Engineer: How does a nanobody grip a mostly helical surface where leucines and alanines lie among charged glutamates and arginines? The target is 2-oxo-4-hydroxy-4-carboxy-5-ureidoimidazoline decarboxylase from Actinomycetes.

Target sequence: MCVLAGVELSEADLAACCASRRWVAAVGGHRDPAALRAASRRALDELAWADIEEALAAHPRIGERAGGGGREAGWSRGEQSGMDGAAAELREALAEGNRAYEERFGHVFLIRASGRSALEMLAELRERLRNDPETERAVVRRELAEIVDLRLAKLVKESR

Starting nanobody: EVQLVESGGGVVQPGGSLRLSCAASGFTFSDYDMYWYRQAAGIERELIASISPRGFAEYVDSVKGRFTISRDNSENTMYLQMNSLRAEDTGLYYCAAFQLSNGEVTQYWGQGTLVTVSS

The predicted pose of the binder on its target:
Amino acid sequence: MCVLAGVELSEADLAACCASRRWVAAVGGHRDPAALRAASRRALDELAWADIEEALAAHPRIGERAGGGGREAGWSRGEQSGMDGAAAELREALAEGNRAYEERFGHVFLIRASGRSALEMLAELRERLRNDPETERAVVRRELAEIVDLRLAKLVKESR
Amino acid sequence: EVQLVESGGGVVQPGGSLRLSCAASGFTFSDYDMYWYRQAAGIERELIASISPRGFAEYVDSVKGRFTISRDNSENTMYLQMNSLRAEDTGLYYCAAFQLSNGEVTQYWGQGTLVTVSS
């Protein structure tokens, strides 16, 4: 049997990838990794904004440590490794940016932090603060899709 | 009218040095975070360095140790000293200014100055 013939994934495992209950329901039951990934992208495209907001509520602010010992919290801490050793002034600038972003858009600043430095994330936050709401929602959807895809890959690997 | 005008670009051999300037007018320069970006042909613009109003500088890994960003608030000018230049540093270099004040975001861009590193 090929190692990739199938995986067993619980609703809790899926929720660690994306906290939208509608997404979890749409991708639940897929055992083939390729089919799972395709279902995920399709489901994300179909989510209403309220479902996107539900998913965003599970994400910590950039620069804040995710608490807890669960799978999602561990992934969140690893994804923000570019914040390790960031100077206090840079962290303070990120905190200021997060406050302004949340005031303007009504949700946390979401970015695929994996592979980005603290400086790069701050610059992106500041550029996106200028977006109109419709442009920013499209960016959020794109960033969320990238995060979910990366987490699904981790989930499949860890479930073997 | 707000202006950011880059200068100091040119052709230089590998290992050489250049000093770029960004002259600002039309806004309170000392209140703004300042940035250098560069753009190679066919590639998206990339962040190089930033410097805060108080002079706190940050760099991306690819230029650390070779480039130094600085600012002179009395002259409304930001600088980029580029040493040990490499072929991959070739590109159009832009300055940018950013301010977040009272929940309002302001950002300005320059037109760029060309740096060519070739033997």

Analyst: It has to cover nonpolar patches while leaving each charge a partner or access to water. All structures and binding effects here are predicted rather than measured. Numbering runs sequentially along each chain, not by an antibody scheme.

Initially, the binder's CDR1 loop meets target R126, CDR2 lies against target A87, E89, L90 and L119, and CDR3 reaches target E96, A100, R126, L129 and R130. In the binder's framework, L47 touches target L119 and Y37 hydrogen-bonds to target E127.

Engineer: The first mutant changes the binder's S to G at position 50, F to P at 56, L to V at 100 and V to I at 105. What happens?

Analyst: S50 grazes target L119, F56 rests on target A87 and E89, L100 on target E96 and A100, and V105 on target L129 and R130. The modelled interface deteriorates. No reliable pose emerges, though smaller side chains at 56 and 100 may cover less surface.

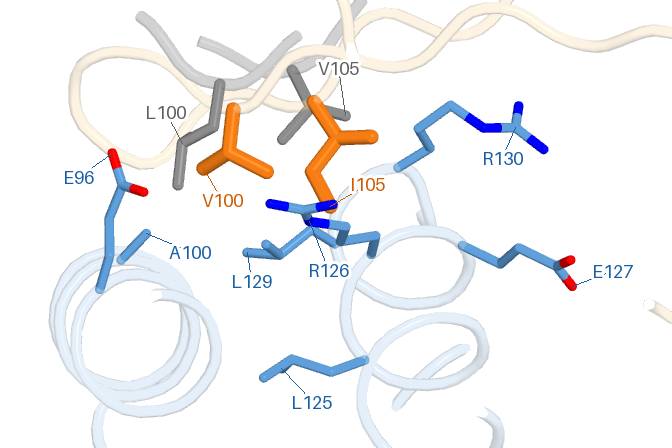
L to V at position 100 and V to I at 105 are overlaid on the parent's pose, with old side chains gray, new ones orange and target residues, including E96, A100 and L129, blue. Here and below, any dashes link polar atoms that lie close in one sampled model; some don't hold up in repeat predictions, and the text doesn't count them.

Engineer: What about D to E at position 33, F to N at 56, F to Y at 98 and V to W at 105?

Analyst: D33 forms a salt bridge with target R126, and F98 lies against that arginine. F56 covers target A87 and E89, and V105 target L129 and R130. This mutant is expected to be a weaker binder. Its placement is uncertain, but tryptophan might crowd valine's spot.

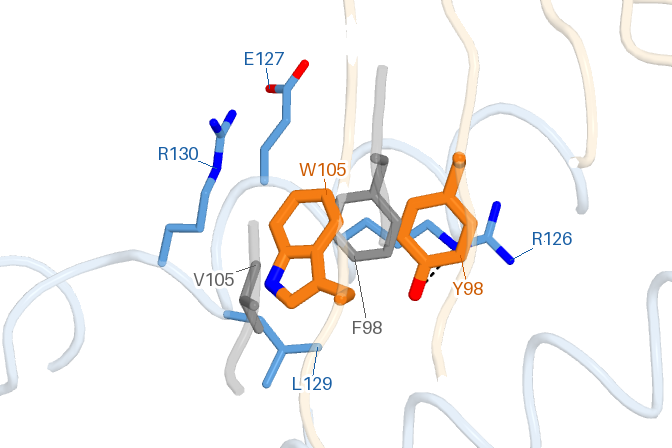
V to W at position 105 and F to Y at 98 appear beside target R126, L129 and R130.

Engineer: And Y to F at position 35, R to Y at 54, F to T at 56 and F to S at 98?

Analyst: Y35 hydrogen-bonds to target R126, which F98 also touches, while R54 pairs with target E89, which F56 touches. The set is predicted to weaken binding. With no dependable pose, I can only suspect the lost hydroxyl, charge and rings.

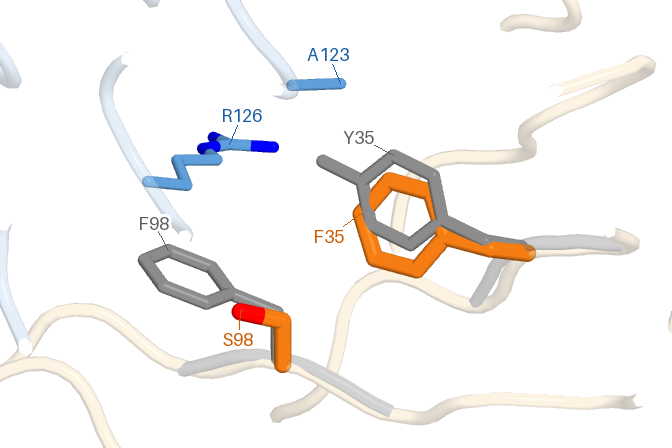
Y to F at position 35 and F to S at 98 are overlaid on the parent's pose near target A123 and R126.

Engineer: How about F to S at position 29, F to R at 56, E to A at 58 and Q to T at 107?

Analyst: F29 has no steady target contact. F56 meets target A87 and E89, E58 lies on target L90 and L119, and Q107 hydrogen-bonds to target R130. The mutant is inferior by the score and cannot be placed confidently. Shorter residues at 58 and 107 may not reach their partners.

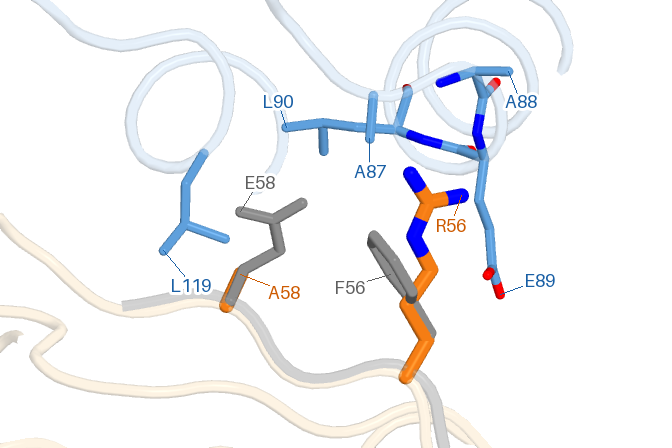
F to R at position 56 and E to A at 58 are overlaid on the parent's pose near target E89, L90 and L119.

Engineer: Take D to N at position 31 with Q to R at 107.

Analyst: D31 makes no lasting target contact, while Q107 both leans on and hydrogen-bonds to target R130. Weaker binding is predicted. The pose is unresolved, so contacts offer no explanation.

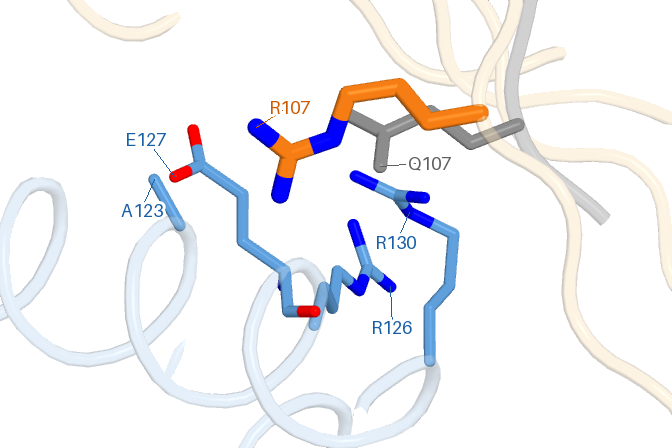
Q to R at position 107 is overlaid on the parent's pose near target E127 and R130.

Engineer: What do S to A at position 101 and V to P at 105 do?

Analyst: Within CDR3, S101 has no steady partner on the target, and V105 sits against target L129 and R130. The modelled interface improves greatly, and this mutant becomes the parent. P105 keeps valine's contacts, A101 still has none, and binder L100 now also reaches target L129. Proline restricts the backbone and may hold the loop in a shape that fits, though neither substitution is tested alone.

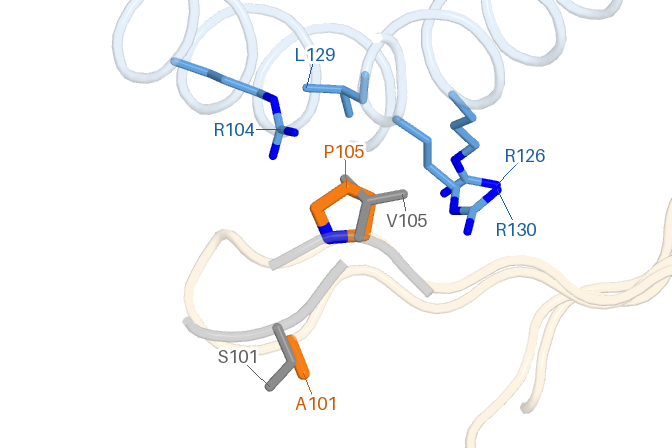
V to P at position 105 and S to A at 101 appear with target R104, L129 and R130.

Engineer: From that parent, what about E to A at position 58, E to L at 104, P to V at 105 and T to N at 106?

Analyst: E58 covers target L90 and L119, and P105 target L129 and R130. Binder E104 and T106 only brush target R104 and R130, respectively. This is expected to be a much weaker binder, with no trustworthy pose. Removing proline may loosen the loop, although the other substitutions could contribute.

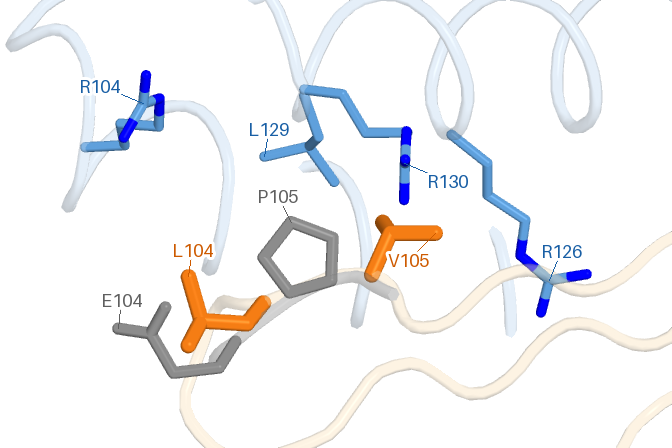
P to V at position 105 and E to L at 104 appear near target R104, L129 and R130.

Engineer: And D to N at position 31, A to P at 57, F to Y at 98 and A to P at 101?

Analyst: Of these, only F98 steadily touches the target, at R126. By the score, the mutant is inferior. Y98 keeps that contact, the other three make none, and the backbone of binder P105 gains a hydrogen bond to target R130. These contacts do not explain the decline.

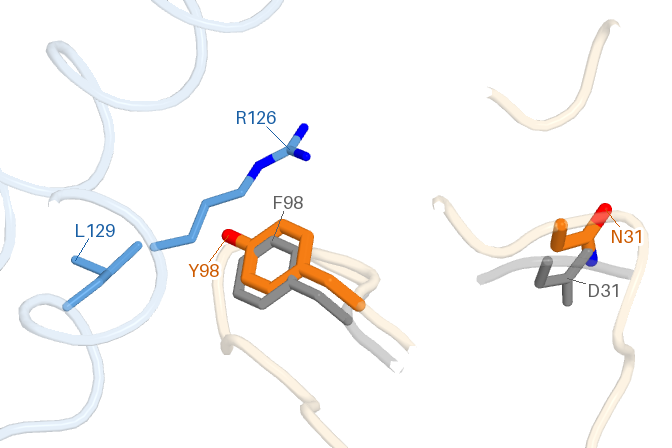
F to Y at position 98 and D to N at 31 are shown with target R126 and L129.

Engineer: Consider F to Y at position 98, L to Y at 100, P to V at 105 and T to N at 106.

Analyst: F98 meets target R126, and L100 spans target E96, A100 and L129. P105 rests on target L129 and R130, with T106 grazing the latter. The modelled interface deteriorates sharply. Y98 and V105 retain their positions' contacts, while N106 has none. Y100 keeps target A100 and hydrogen-bonds to target E103, but loses E96 and L129. The new bond may not repay the lost packing and loop stiffness.

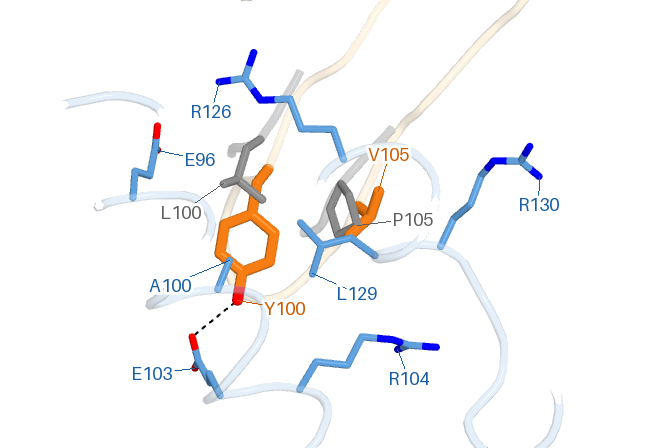
L to Y at position 100 and P to V at 105 appear with target E96, A100, E103 and L129.

Engineer: What follows from Y to A at position 35 and F to L at 98?

Analyst: Both old residues engage target R126, Y35 by a hydrogen bond and F98 by packing. The pair is predicted to weaken binding greatly. No pose is convincing, plausibly because the arginine loses its aromatic neighbours.

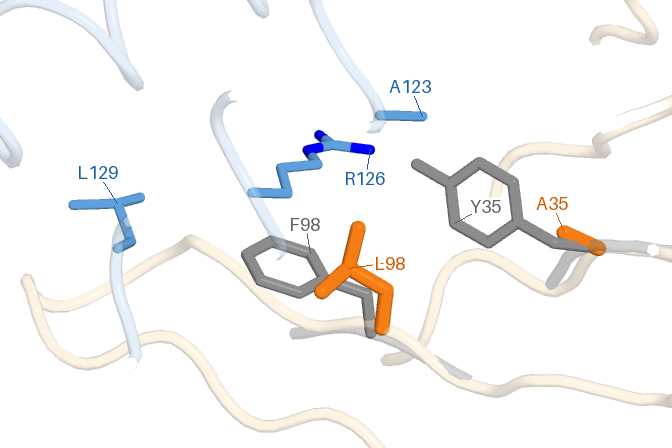
F to L at position 98 and Y to A at 35 are overlaid on the parent's pose around target R126.

Engineer: And F to M at position 98 with P to L at 105?

Analyst: F98 lies on target R126, and P105 on target L129 and R130. The result is far inferior by the score. The binder shifts, putting M98 on target A86 and L105 on target A87, while binder F56 leaves target E89. The flexible replacements may define the original fit less well than the rings.

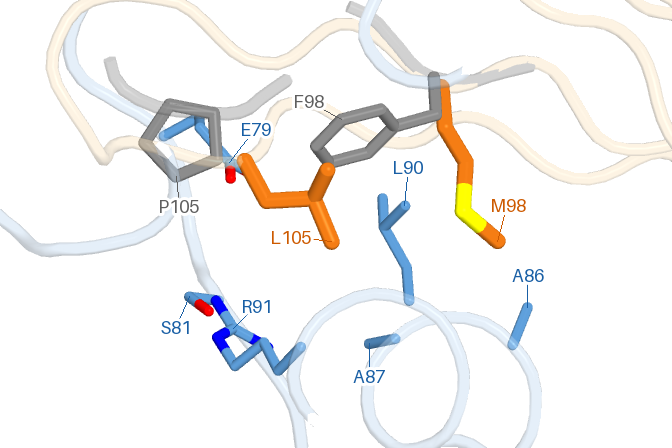
P to L at position 105 and F to M at 98 appear near target A86 and A87, with the parent laid onto the mutant's pose.

Engineer: How about Y to K at position 35, F to W at 98, L to K at 100 and Q to H at 107?

Analyst: Y35 and F98 hold target R126, L100 covers target E96, A100 and L129, and Q107 touches target R130. Much weaker binding is expected. The geometry is uncertain, but K35 could repel the target's R126, and K100 would bring charge to a partly nonpolar patch.

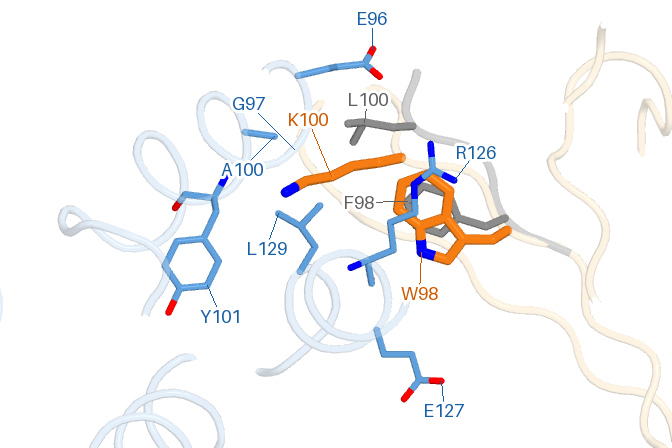
L to K at position 100 and F to W at 98 are overlaid on the parent's pose near target E96, A100 and R126.

Engineer: Take Y to W at position 35 and E to K at 58.

Analyst: Y35 hydrogen-bonds to target R126, and E58 lies across target L90 and L119. The modelled interface deteriorates severely, leaving no clear pose. Tryptophan lacks tyrosine's hydroxyl, which may matter, as may the charge reversal at 58.

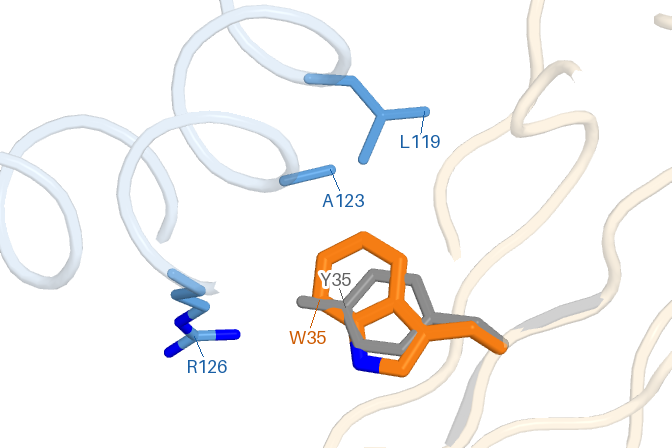
Y to W at position 35 is overlaid on the parent's pose near target L119, A123 and R126.

Engineer: What about F to N at position 56, A to P at 57, Q to R at 99 and Q to R at 107?

Analyst: F56 touches target E89 and Q107 target R130, while A57 and Q99 lack steady target contacts. The set is predicted to strengthen binding, and this mutant becomes the parent. N56 stays against target E89 and adds a hydrogen bond to it. R107 lies on target R130, P57 and R99 make no steady contact, and binder Y37 loses its bond to target E127.

An amide plausibly suits a glutamate better than a phenyl ring does. However, N56, P57 and R107 each occur in earlier mutants that are inferior by the score, so the credit belongs to the combination.

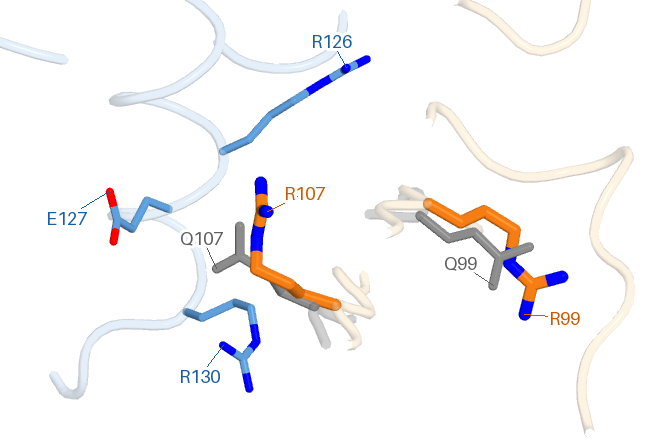
Q to R at position 107 and Q to R at 99 appear with target R126, E127 and R130.

Engineer: On this parent, what do Y to H at position 35, Y to E at 59, G to A at 103 and R to H at 107 do?

Analyst: Y35 bonds to target R126 and R107 rests on target R130. Y59 skims target L119, and G103 target A100. The mutant is far inferior by the score. Its pose is unsettled, but the shorter H35 may miss the arginine that tyrosine reaches.

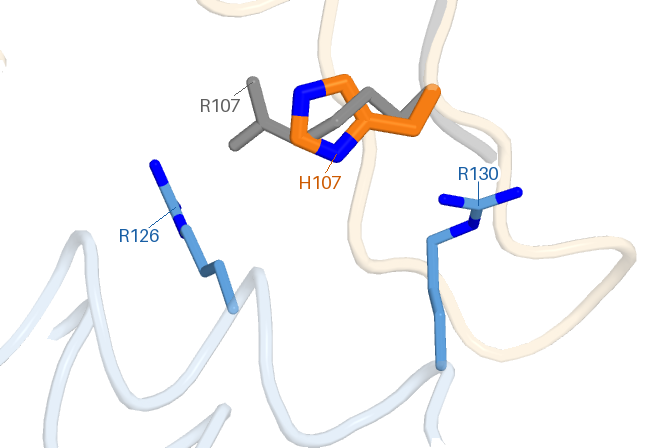
R to H at position 107 is overlaid on the parent's pose near target R126 and R130.

Engineer: And D to R at position 33, Y to I at 35, R to K at 54 and Y to W at 59?

Analyst: D33 and Y35 are the polar partners of target R126. R54 now only grazes target E89, as Y59 does target L119. This is expected to be a far weaker binder. No firm pose emerges, and a likely cause is that a salt bridge gives way to like charges while the hydroxyl disappears.

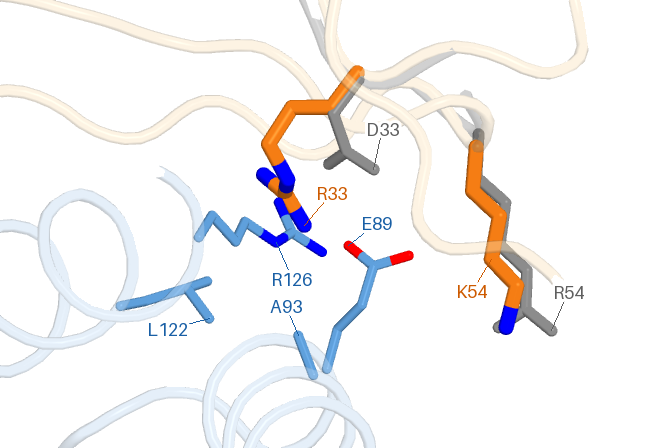
D to R at position 33 and R to K at 54 are overlaid on the parent's pose near target E89 and R126.

Engineer: Which design is best overall?

Analyst: The current parent, which adds N56, P57, R99, A101, P105 and R107 to the starting nanobody. It is far superior to the start by the score, and its modelled interface is moderately confident.

Its sequence is: EVQLVESGGGVVQPGGSLRLSCAASGFTFSDYDMYWYRQAAGIERELIASISPRGNPEYVDSVKGRFTISRDNSENTMYLQMNSLRAEDTGLYYCAAFRLANGEPTRYWGQGTLVTVSS

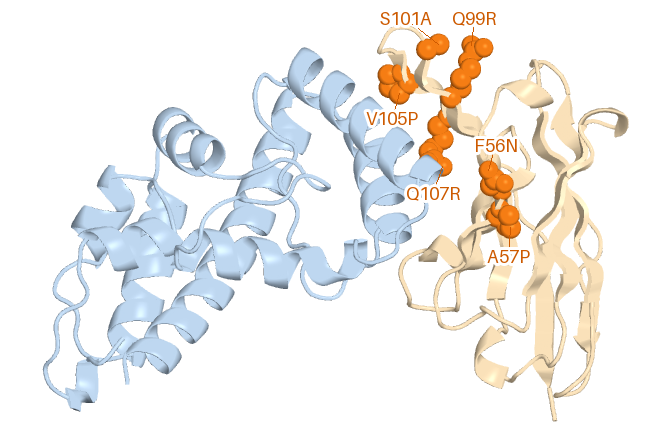
The whole final complex shows the target in pale blue and the binder in pale orange, with side chains that differ from the start as orange spheres.

Engineer: So what does this target want from a binder?

Analyst: The predictions favor surrounding target R126 with an acid at binder position 33, a tyrosine hydroxyl at 35 and a phenyl ring at 98. In CDR3, they favor leucine at 100 against target E96, A100 and L129, and proline at 105 against target L129 and R130. Binder R107 also fits against R130, at least in the final combination. Target E89 takes hydrogen bonds from the binder's small polar S52 and N56, while binder L47 and E58 cover target L119.

They disfavor mutants that replace Y35, E58, F98, L100 or P105, or put positive charge at 33 or 35. Every mutant carries several substitutions, so each single-position preference remains an inference.